The target is an Htaa domain-containing protein from an unclassified Microbacterium, possibly a single domain of it: MATSTLIWPIKRSFTTYVERMDDGQIDLTGGAIRQADNFLFPSAGDGRFAGSVTFSGHYGMLFLQITEIEIGASDRGMLLTVEDEDFTGGRRTLLDLQQPVDLFDGRSYPSPQLTTEGSELFFENYPAGSVFDPVRIRNE

The starting binder is a nanobody (VHH): QVQLQESGGGLVQAGGSLRLSCVASGRGFSKMIMVWFRQAPGKERKFVAAIYRGKTNEAESVKGRFTISRDNAKNTVHLQMNSLKPEDTAVYYCHSSLRFTDPDYWGKGTQVTVSS

Folding the sequences together gives this model.
Amino acid sequence: MATSTLIWPIKRSFTTYVERMDDGQIDLTGGAIRQADNFLFPSAGDGRFAGSVTFSGHYGMLFLQITEIEIGASDRGMLLTVEDEDFTGGRRTLLDLQQPVDLFDGRSYPSPQLTTEGSELFFENYPAGSVFDPVRIRNE
Amino acid sequence: QVQLQESGGGLVQAGGSLRLSCVASGRGFSKMIMVWFRQAPGKERKFVAAIYRGKTNEAESVKGRFTISRDNAKNTVHLQMNSLKPEDTAVYYCHSSLRFTDPDYWGKGTQVTVSS
């Protein structure tokens, strides 16, 4: 496995909301790029992905960062986690990825569900169990 | 659904003080991002102050003079306005967003007039 890319819109209703704000911004750093509705995060090996997507607005009241994505198995299933220095332990479990669909060039998780900890990151505006947009891993 | 109602406006001499209130009806007040805007005649609506839970931000033009606060028990946001100047004359609007997919909520505004 030479390289992989995590391809993910995150949540289209959220990105649309941020983009409609007078002071809304979506900033990409660390190698993350955006193509159409998708954010693309390059692999950093072993289920880790580089890059950051930062959402901001409401005059400093809205700040949310998706960074240091990891996908890995746990005793509670396949999870997507992110780095969050303000969260206990420094890593926030964001999604329960649910059942995968294998593809010829990778894998998709078509119905990932937001965890309770993930809901807190989204200002409890999406309840836990909300279905987020599909996560796809494309192998090169 | 959320309804917002402002109060506390009026006529005051320069150097004086006013305290605006915005009462929110509906559920989820503690999760709301609450913002005060103001609009002078013929001008664009401008940001004044914002609060989310314990975090606040006041515009540079009012920093040190205006303070935003909230009382979750009364579903109320306040704007304490001190050292008022004639350029603070405007209609002040309370604004809120509860859900990312819902439209923003606006109050009808309260007039503040600062005489020199």
């Amino acid at each position: 496995m030479a390289t992989s890319t995590l391809i993910w819109p995150i949540k289209r209703s959220f990105t649309t909301y941020v983009e409609r704000m007078d002071d809304g911004q979506i900033d990409l750093t660390g190698g993350a790029i955006r193509q159409a509705d998708n954010f693309l995060f390059p692999s950093a090996g072993d289920g880790r992905f580089a890059g950051s997507v930062t959402f901001s607005g409401h005059y400093g009241m809205l700040f949310l960062q998706i960074t240091e994505i990891e996908i890995g198995a746990s005793d509670r299933g396949m999870l997507l986690t992110v780095e969050d220095e303000d969260f206990t332990g420094g890593r926030r479990t964001l999604l329960d990825l649910q059942q995968p669909v294998d593809l010829f060039d990778g894998r998709s998780y078509p119905s990932p569900q937001l965890t309770t900890e993930g809901s807190e990151l989204f200002f409890e505006n999406y309840p836990a169990g909300s279905v987020f947009d599909p996560v796809r891993i494309r192998n090169e | 659904q959320v309804q917002l109602q402002e109060s506390g406006g009026g006529l005051v001499q320069a150097g004086g003080s006013l305290r605006l209130s915005c009462v929110a009806s509906g559920r989820g007040f503690s999760k709301m991002i609450m913002v005060w805007f103001r609009q002078a005649p013929g001008k664009e609506r401008k940001f004044v102050a914002a609060i989310y839970r314990g975090k606040t931000n006041e515009a540079e033009s009012v920093k040190g003079r205006f303070t935003i606060s909230r009382d979750n028990a009364k579903n109320t946001v306040h704007l304490q306005m001190n050292s008022l100047k004639p350029e603070d004359t405007a209609v002040y609007y309370c604004h809120s967003s509860l859900r990312f997919t819902d439209p923003d909520y606006w109050g009808k505004g309260t007039q503040v007039t600062v005489s020199s």

The site on the target combines helical residues, including Phe14, Tyr17, Arg20 and Phe122, with the stretches His58 to Phe63 and Phe123 to Tyr126. At the start, the binder's framework residues Phe37 and Phe47 rest against target Tyr59, its CDR2 loop covers Met61, and its CDR3 loop reaches the aromatic rings around Tyr17. Numbering is sequential along each chain and follows no antibody scheme. All structures and binding outcomes here are computed predictions, not laboratory measurements.

Q: Could N57H cost the binder some of its grip on the target?

A: Yes, the predicted grip loosens. Asn57 in CDR2 hydrogen-bonds to the backbone of target Tyr59, whereas histidine only leans against that residue. Hydrogen bonds from binder Ser97 to target Tyr17 and from the binder's Phe100 backbone to target Asn125 also disappear. The small amide probably meets the backbone better than a ring can. The starting design remains the running best.

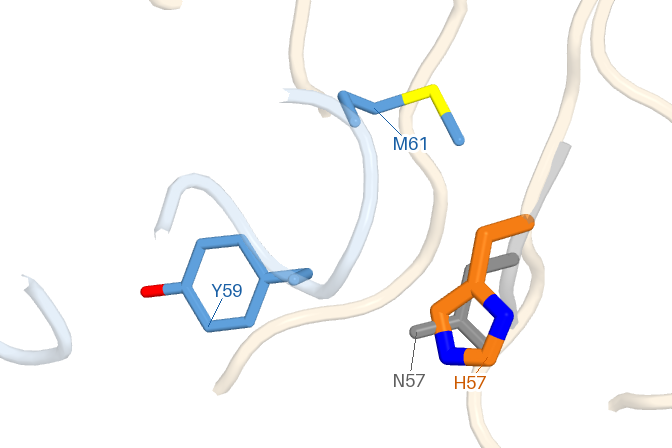
N57H beside target Tyr59 and Met61, with the old side chain gray, the new one orange and target residues blue. These views use one predicted model apiece and draw its polar contacts as dashes; the description keeps to bonds found in a majority of the models.

Q: Only mutants that improve binding are worth keeping. Does L98K/F100Y qualify?

A: It doesn't; predicted binding goes down. In CDR3, Leu98 and Phe100 both hydrogen-bond through their backbones to target Asn125, and Phe100 nestles among target Phe14, Tyr17, Phe122, Phe123 and Tyr126. The mutant cannot be placed reliably on the target. A hydroxyl may fit poorly among those rings, but the new charge could also be responsible.

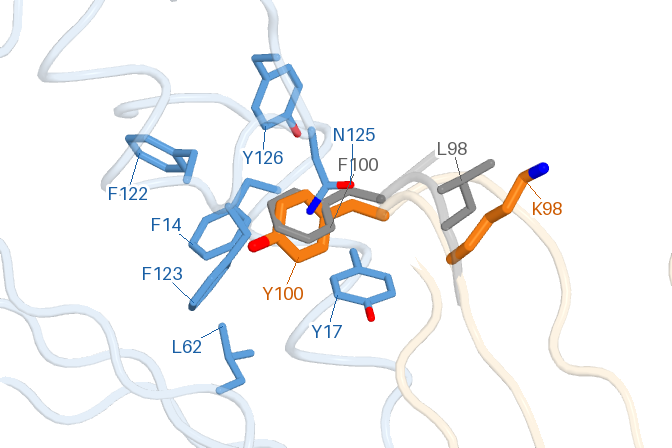
L98K/F100Y with target Phe14, Tyr17, Phe122, Phe123, Asn125 and Tyr126.

Q: If I51P went into the binder, would the complex be more or less stable?

A: Far less stable, by prediction. Ile51 in CDR2 only grazes target Met61, yet the proline mutant has no dependable binding position. Proline restricts the backbone and removes its amide hydrogen, so it may distort the segment that presents the binder's neighboring Ala50 and Tyr52.

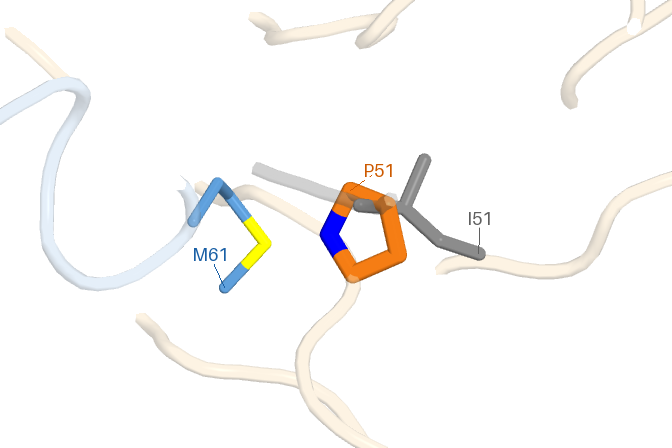
I51P near target Met61, with the mutant laid onto the earlier design's pose.

Q: Could D102E loosen the binder's grip?

A: No, the modelled grip tightens. Neither acid holds a lasting target contact from this CDR3 position, so the effect may be indirect. Binder Lys31 gains a salt bridge to target Glu124, binder Ser97 switches its hydrogen bond from target Tyr17 to His58, and the binder's Leu98 backbone bonds to Tyr17. This mutant becomes the running best.

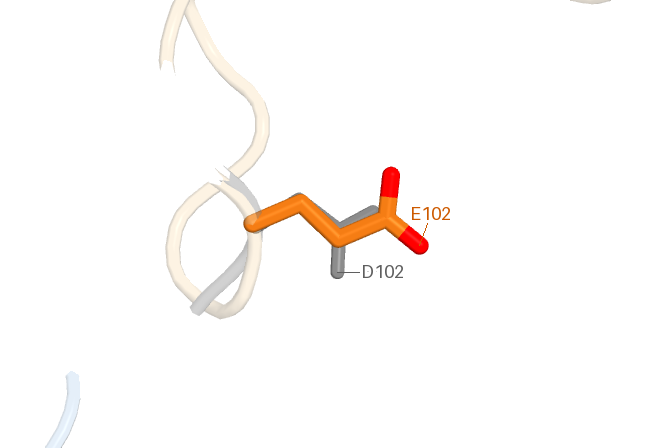
D102E, with no target residue close enough to be drawn.

Q: Does S97L/R99M qualify as an improvement?

A: It qualifies; predicted binding goes up. In CDR3, Leu97 trades serine's hydrogen bond to target His58 for packing. Arg99 only brushes target Tyr17 and Asn125, while Met99 settles against His58, Leu62 and Phe123. Binder Val35 also meets target Tyr59, though the Lys31 salt bridge is lost. A flexible, nonpolar methionine plausibly suits this largely hydrophobic patch, but neither edit is tested alone. Both carry forward.

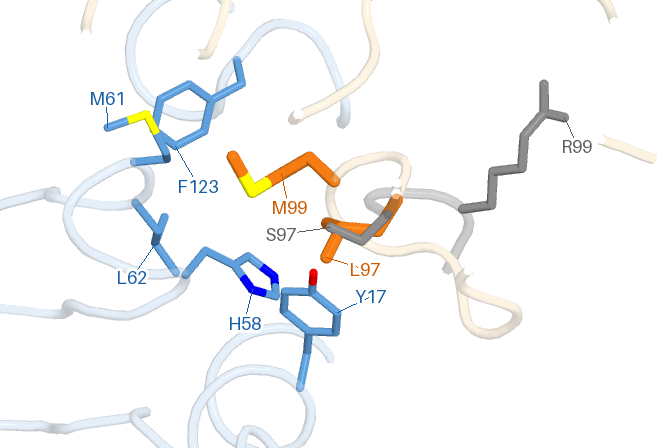
S97L/R99M with target Tyr17, His58, Met61, Leu62 and Phe123, the old binder laid onto the new pose.

Q: With N57D/L97Y, would the complex be more or less stable?

A: Less stable, as computed. Binder Asp57 loses asparagine's hydrogen bond to the target's Tyr59 backbone, perhaps because aspartate has no hydrogen to donate. Binder Tyr97 keeps leucine's contact with target His58 and extends to Tyr59. Either edit could explain the decline, and neither is kept.

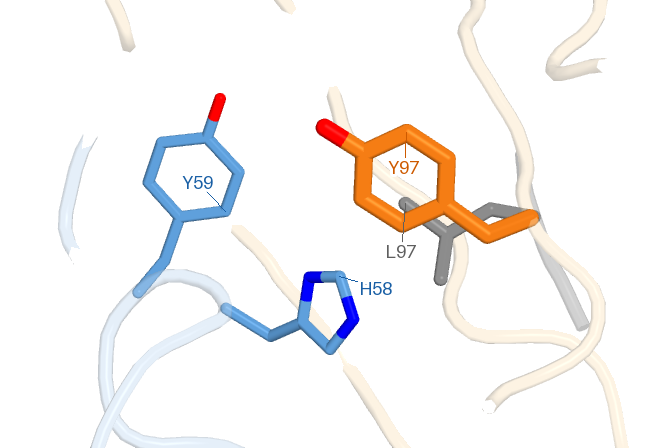
L97Y beside target His58 and Tyr59.

Q: Could G54E/E102D cost the binder some grip?

A: No, the predicted grip stays about as before. Neither position 54 in CDR2 nor 102 in CDR3 engages the target steadily, before or after. The contacts do not explain why undoing the helpful D102E is harmless here. The running best keeps Gly54 and Glu102.

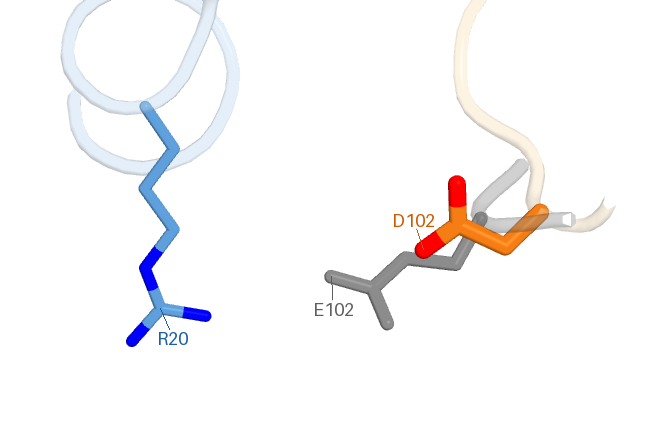
E102D near target Arg20.

Q: If only better binding earns a place, does M34L/L97Q earn one?

A: It does; computed binding goes up. Position 34 in CDR1 has no steady target contact in either form. Binder Gln97 gives up leucine's packing and only skims target His58 and Tyr17. Binder Glu102 gains a salt bridge with target Arg20, while binder Arg53 loses its bridge to Glu124 and binder Val35 leaves Tyr59. These mixed changes point to no clear cause. Both edits join the running best.

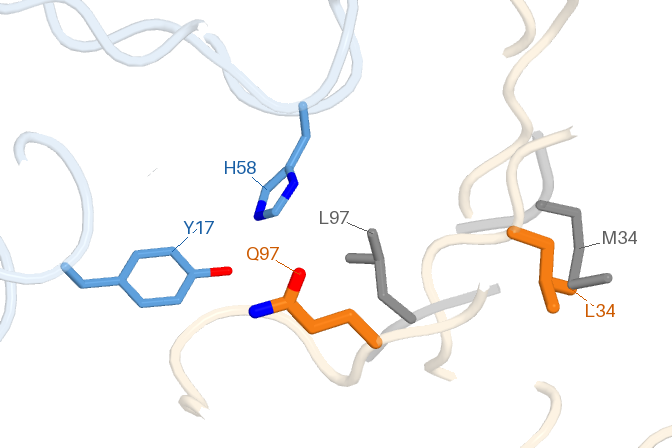
M34L/L97Q with target Tyr17 and His58.

Q: If Q97L/E102D went in, would the complex be more or less stable?

A: Less stable, in the prediction. Binder Leu97 again presses on target His58, and Asp102 keeps the salt bridge to target Arg20. Some earlier contacts return, but binder Tyr52 and Arg53 lose their hydrogen bonds to target Asn125 and the Phe123 backbone, respectively. This hints that glutamine suits position 97, although the shorter acid may share the blame. Neither edit stays.

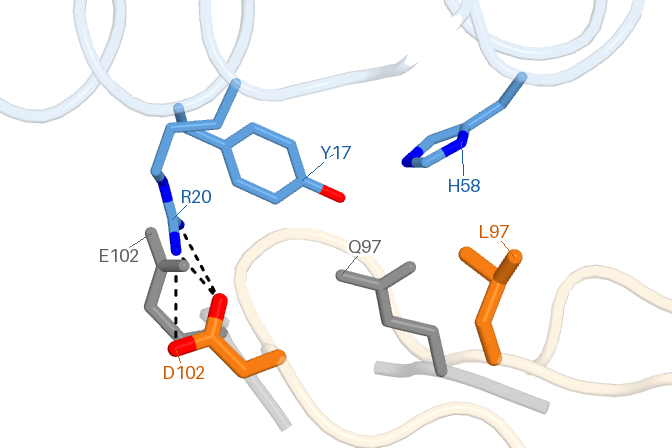
Q97L/E102D with target Tyr17, Arg20 and His58.

Q: Could Q97F weaken the binder's hold?

A: Yes, the modelled hold weakens. Where glutamine makes only light contact, phenylalanine lies against target His58 and Tyr59. However, binder Tyr52 loses its bond to target Asn125, and binder Phe100 parts from target Phe122. A bulky ring here may gain local packing by displacing other parts of the interface. Gln97 stays.

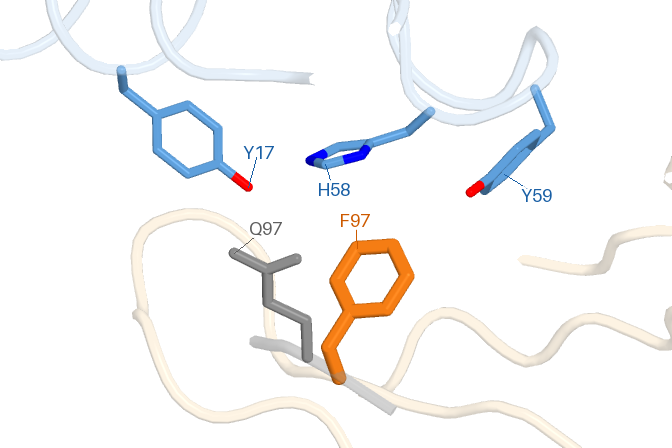
Q97F beside target Tyr17, His58 and Tyr59.

Q: The budget covers only mutants that improve binding. Does I33R qualify?

A: It doesn't; predicted binding falls sharply. Ile33 in CDR1 sits against target His58 and Met61, and arginine retains only His58. Despite some gains elsewhere, binder Tyr52 and Lys55 lose hydrogen bonds, and binder Met99 leaves His58. This spot seems to need a compact hydrophobic side chain, with a long, charged one unsettling its neighbors.

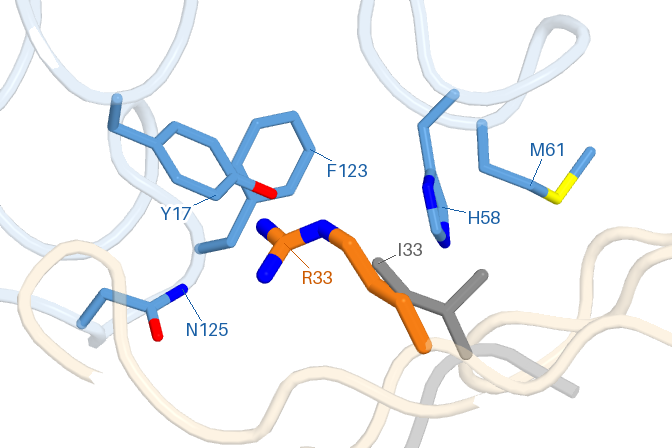
I33R with target Tyr17, His58, Met61, Phe123 and Asn125.

Q: Would Y52F make the complex more or less stable?

A: About equally stable, as modelled. Either ring at this CDR2 position contacts target Met61 and Phe123. Removing the hydroxyl costs the hydrogen bond to target Asn125, which now bonds to the binder's Met99 backbone. The ring appears to matter more than its hydroxyl. The running best keeps Tyr52.

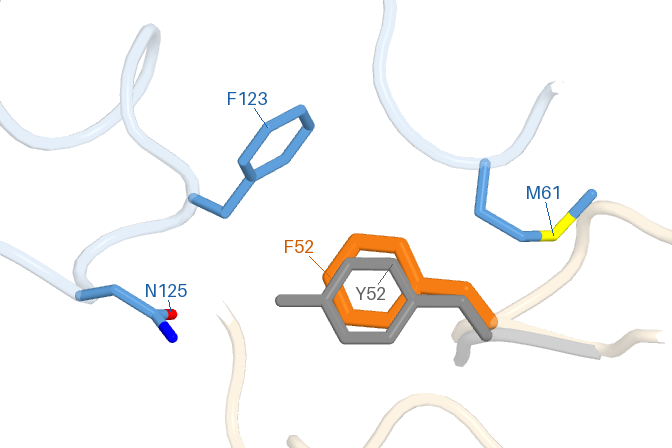
Y52F beside target Met61, Phe123 and Asn125.

Q: Could R53K/L98Y cost the binder some of its hold?

A: No, the predicted hold is much the same. Lysine at CDR2 position 53 preserves arginine's positive charge and its hydrogen bond to the target's Phe123 backbone. Binder Tyr98, like leucine, scarcely reaches target Tyr17, so its ring seems to add little. Neither edit is adopted.

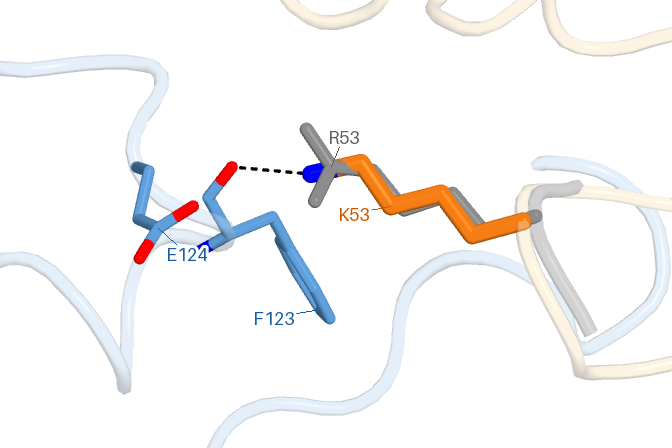
R53K beside target Phe123 and Glu124.

Q: Does M99L/E102I make the cut for improved binding?

A: It doesn't; computed binding drops steeply. Binder Leu99 keeps target Phe123 and picks up Tyr17, but loses methionine's contacts with His58 and Leu62. Binder Ile102 forfeits the salt bridge to target Arg20 and finds no replacement. Both branched side chains may lack the necessary reach, though their effects cannot be separated.

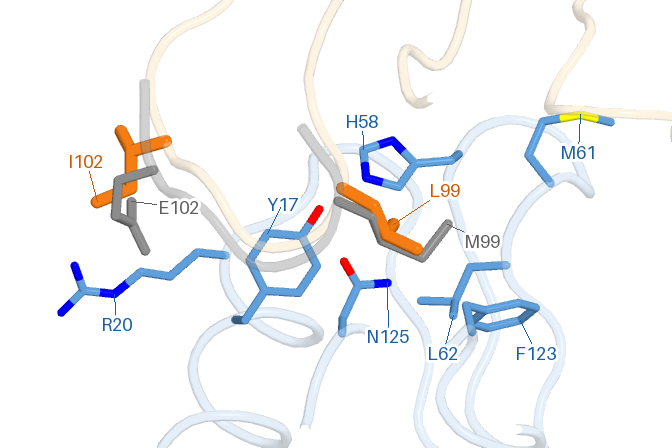
M99L/E102I with target Tyr17, Arg20, His58, Leu62 and Phe123.

Q: If Y52P went into the binder, would the complex be more or less stable?

A: Far less stable, by prediction. The edit removes the ring that lies on target Met61 and Phe123 as well as the hydroxyl that bonds to Asn125, and no trustworthy arrangement of the complex emerges. Since phenylalanine is tolerated, the likely cause is the missing ring, a distorted CDR2 backbone, or both.

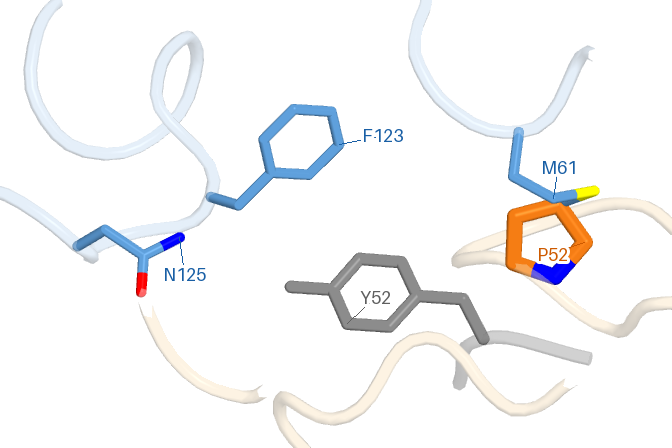
Y52P with target Met61, Phe123 and Asn125.

Q: Could K55W loosen the grip on the target?

A: No, the expected grip stays about level. Lys55 in CDR2 hydrogen-bonds to the backbone of target Gly60 and lies along Met61. Tryptophan gives up that bond but touches both Met61 and Phe123, so added packing may offset the loss. Lys55 remains.

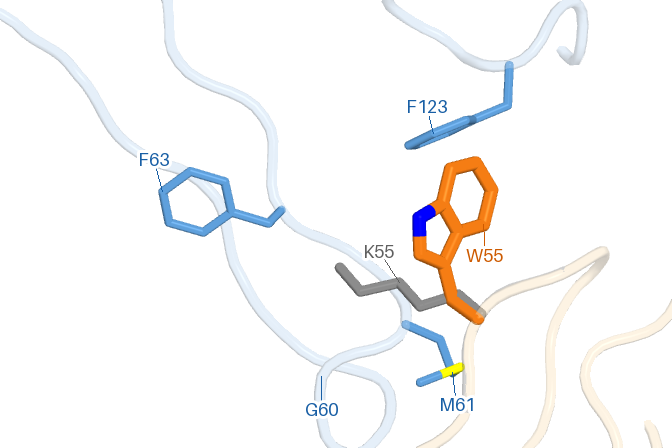
K55W beside target Gly60, Met61, Phe63 and Phe123.

Q: With improved binding as the requirement, does E102Y qualify?

A: It qualifies; predicted binding rises. Binder Tyr102 replaces the salt bridge to target Arg20 with packing against both Arg20 and Tyr17, and binder Gln97 gains a hydrogen bond to Tyr17. An aromatic ring can lie against another ring or arginine's flat, charged end, which may suit this helix better than charge pairing alone. The edit joins the running best.

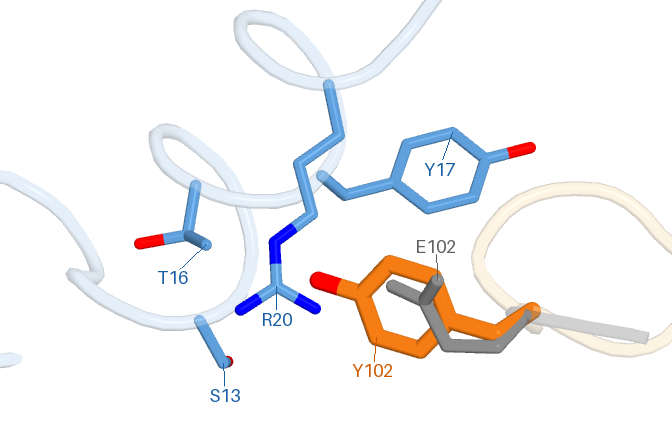
E102Y beside target Ser13, Thr16, Tyr17 and Arg20.

Q: With A50K/F100L, would the complex be more or less stable?

A: Far less stable, as computed. Ala50 in CDR2 sits against target Met61, while binder Phe100 contacts target Phe14, Tyr17, Leu62, Phe122, Asn125 and Tyr126. The mutant's placement is too uncertain to give new contacts. Lysine may crowd Met61 and leucine may underfill the aromatic pocket, but neither can be singled out.

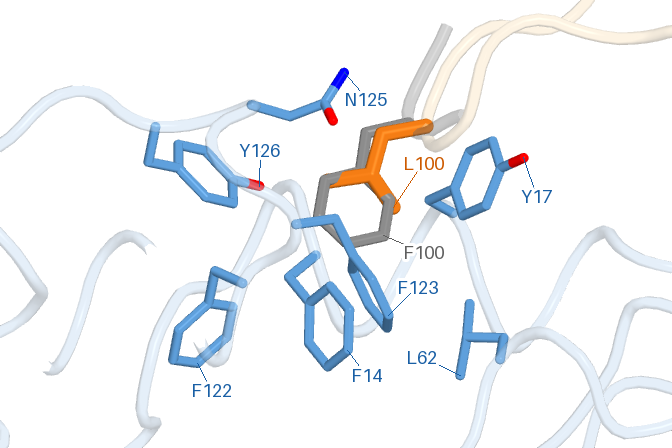
F100L among target Phe14, Tyr17, Leu62, Phe122, Phe123, Asn125 and Tyr126.

The overall best design carries M34L/S97Q/R99M/D102Y and is predicted to bind far better than the start, with a confidently modelled interface: QVQLQESGGGLVQAGGSLRLSCVASGRGFSKMILVWFRQAPGKERKFVAAIYRGKTNEAESVKGRFTISRDNAKNTVHLQMNSLKPEDTAVYYCHSQLMFTYPDYWGKGTQVTVSS

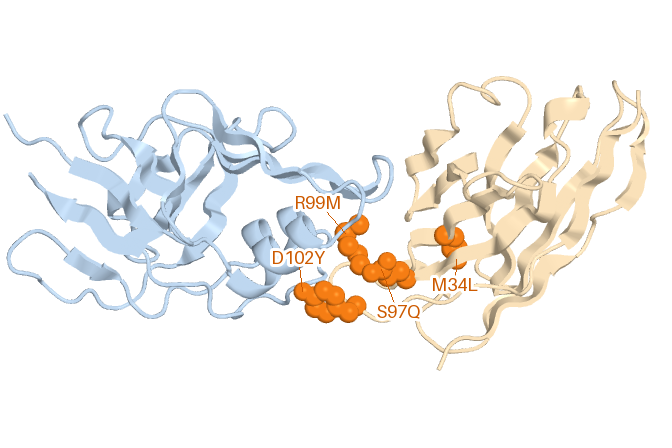
The whole final complex, with the target pale blue, the binder pale orange and side chains that differ from the start as orange spheres.

Against this target, the predictions favor hydrophobic and aromatic packing supported by hydrogen bonds. In the binder's CDR3, that means phenylalanine at 100 for the pocket around target Phe14 and Tyr126, a long nonpolar methionine at 99 for target His58, Leu62 and Phe123, and tyrosine at 102 for target Tyr17 and Arg20. Polar glutamine is preferred to phenylalanine at 97. The evidence for 99 and 100 comes only from paired edits, as does that for Leu34.

Around target Met61, the favored binder offers compact, nonpolar Ile33 and Ala50 and an aromatic ring at 52, while its Phe37 and Phe47, never varied, meet target Tyr59. Binder Arg53, Lys55 and Asn57 bond to the target's backbone; lysine at 53 and tryptophan at 55 are tolerated, but asparagine does best of those tried at 57. The predictions argue against proline at 51 or 52, arginine at 33 and, less certainly, lysine at 50 or any replacement of Phe100. They also discourage bulk that gains a local contact while disturbing the rest of the interface.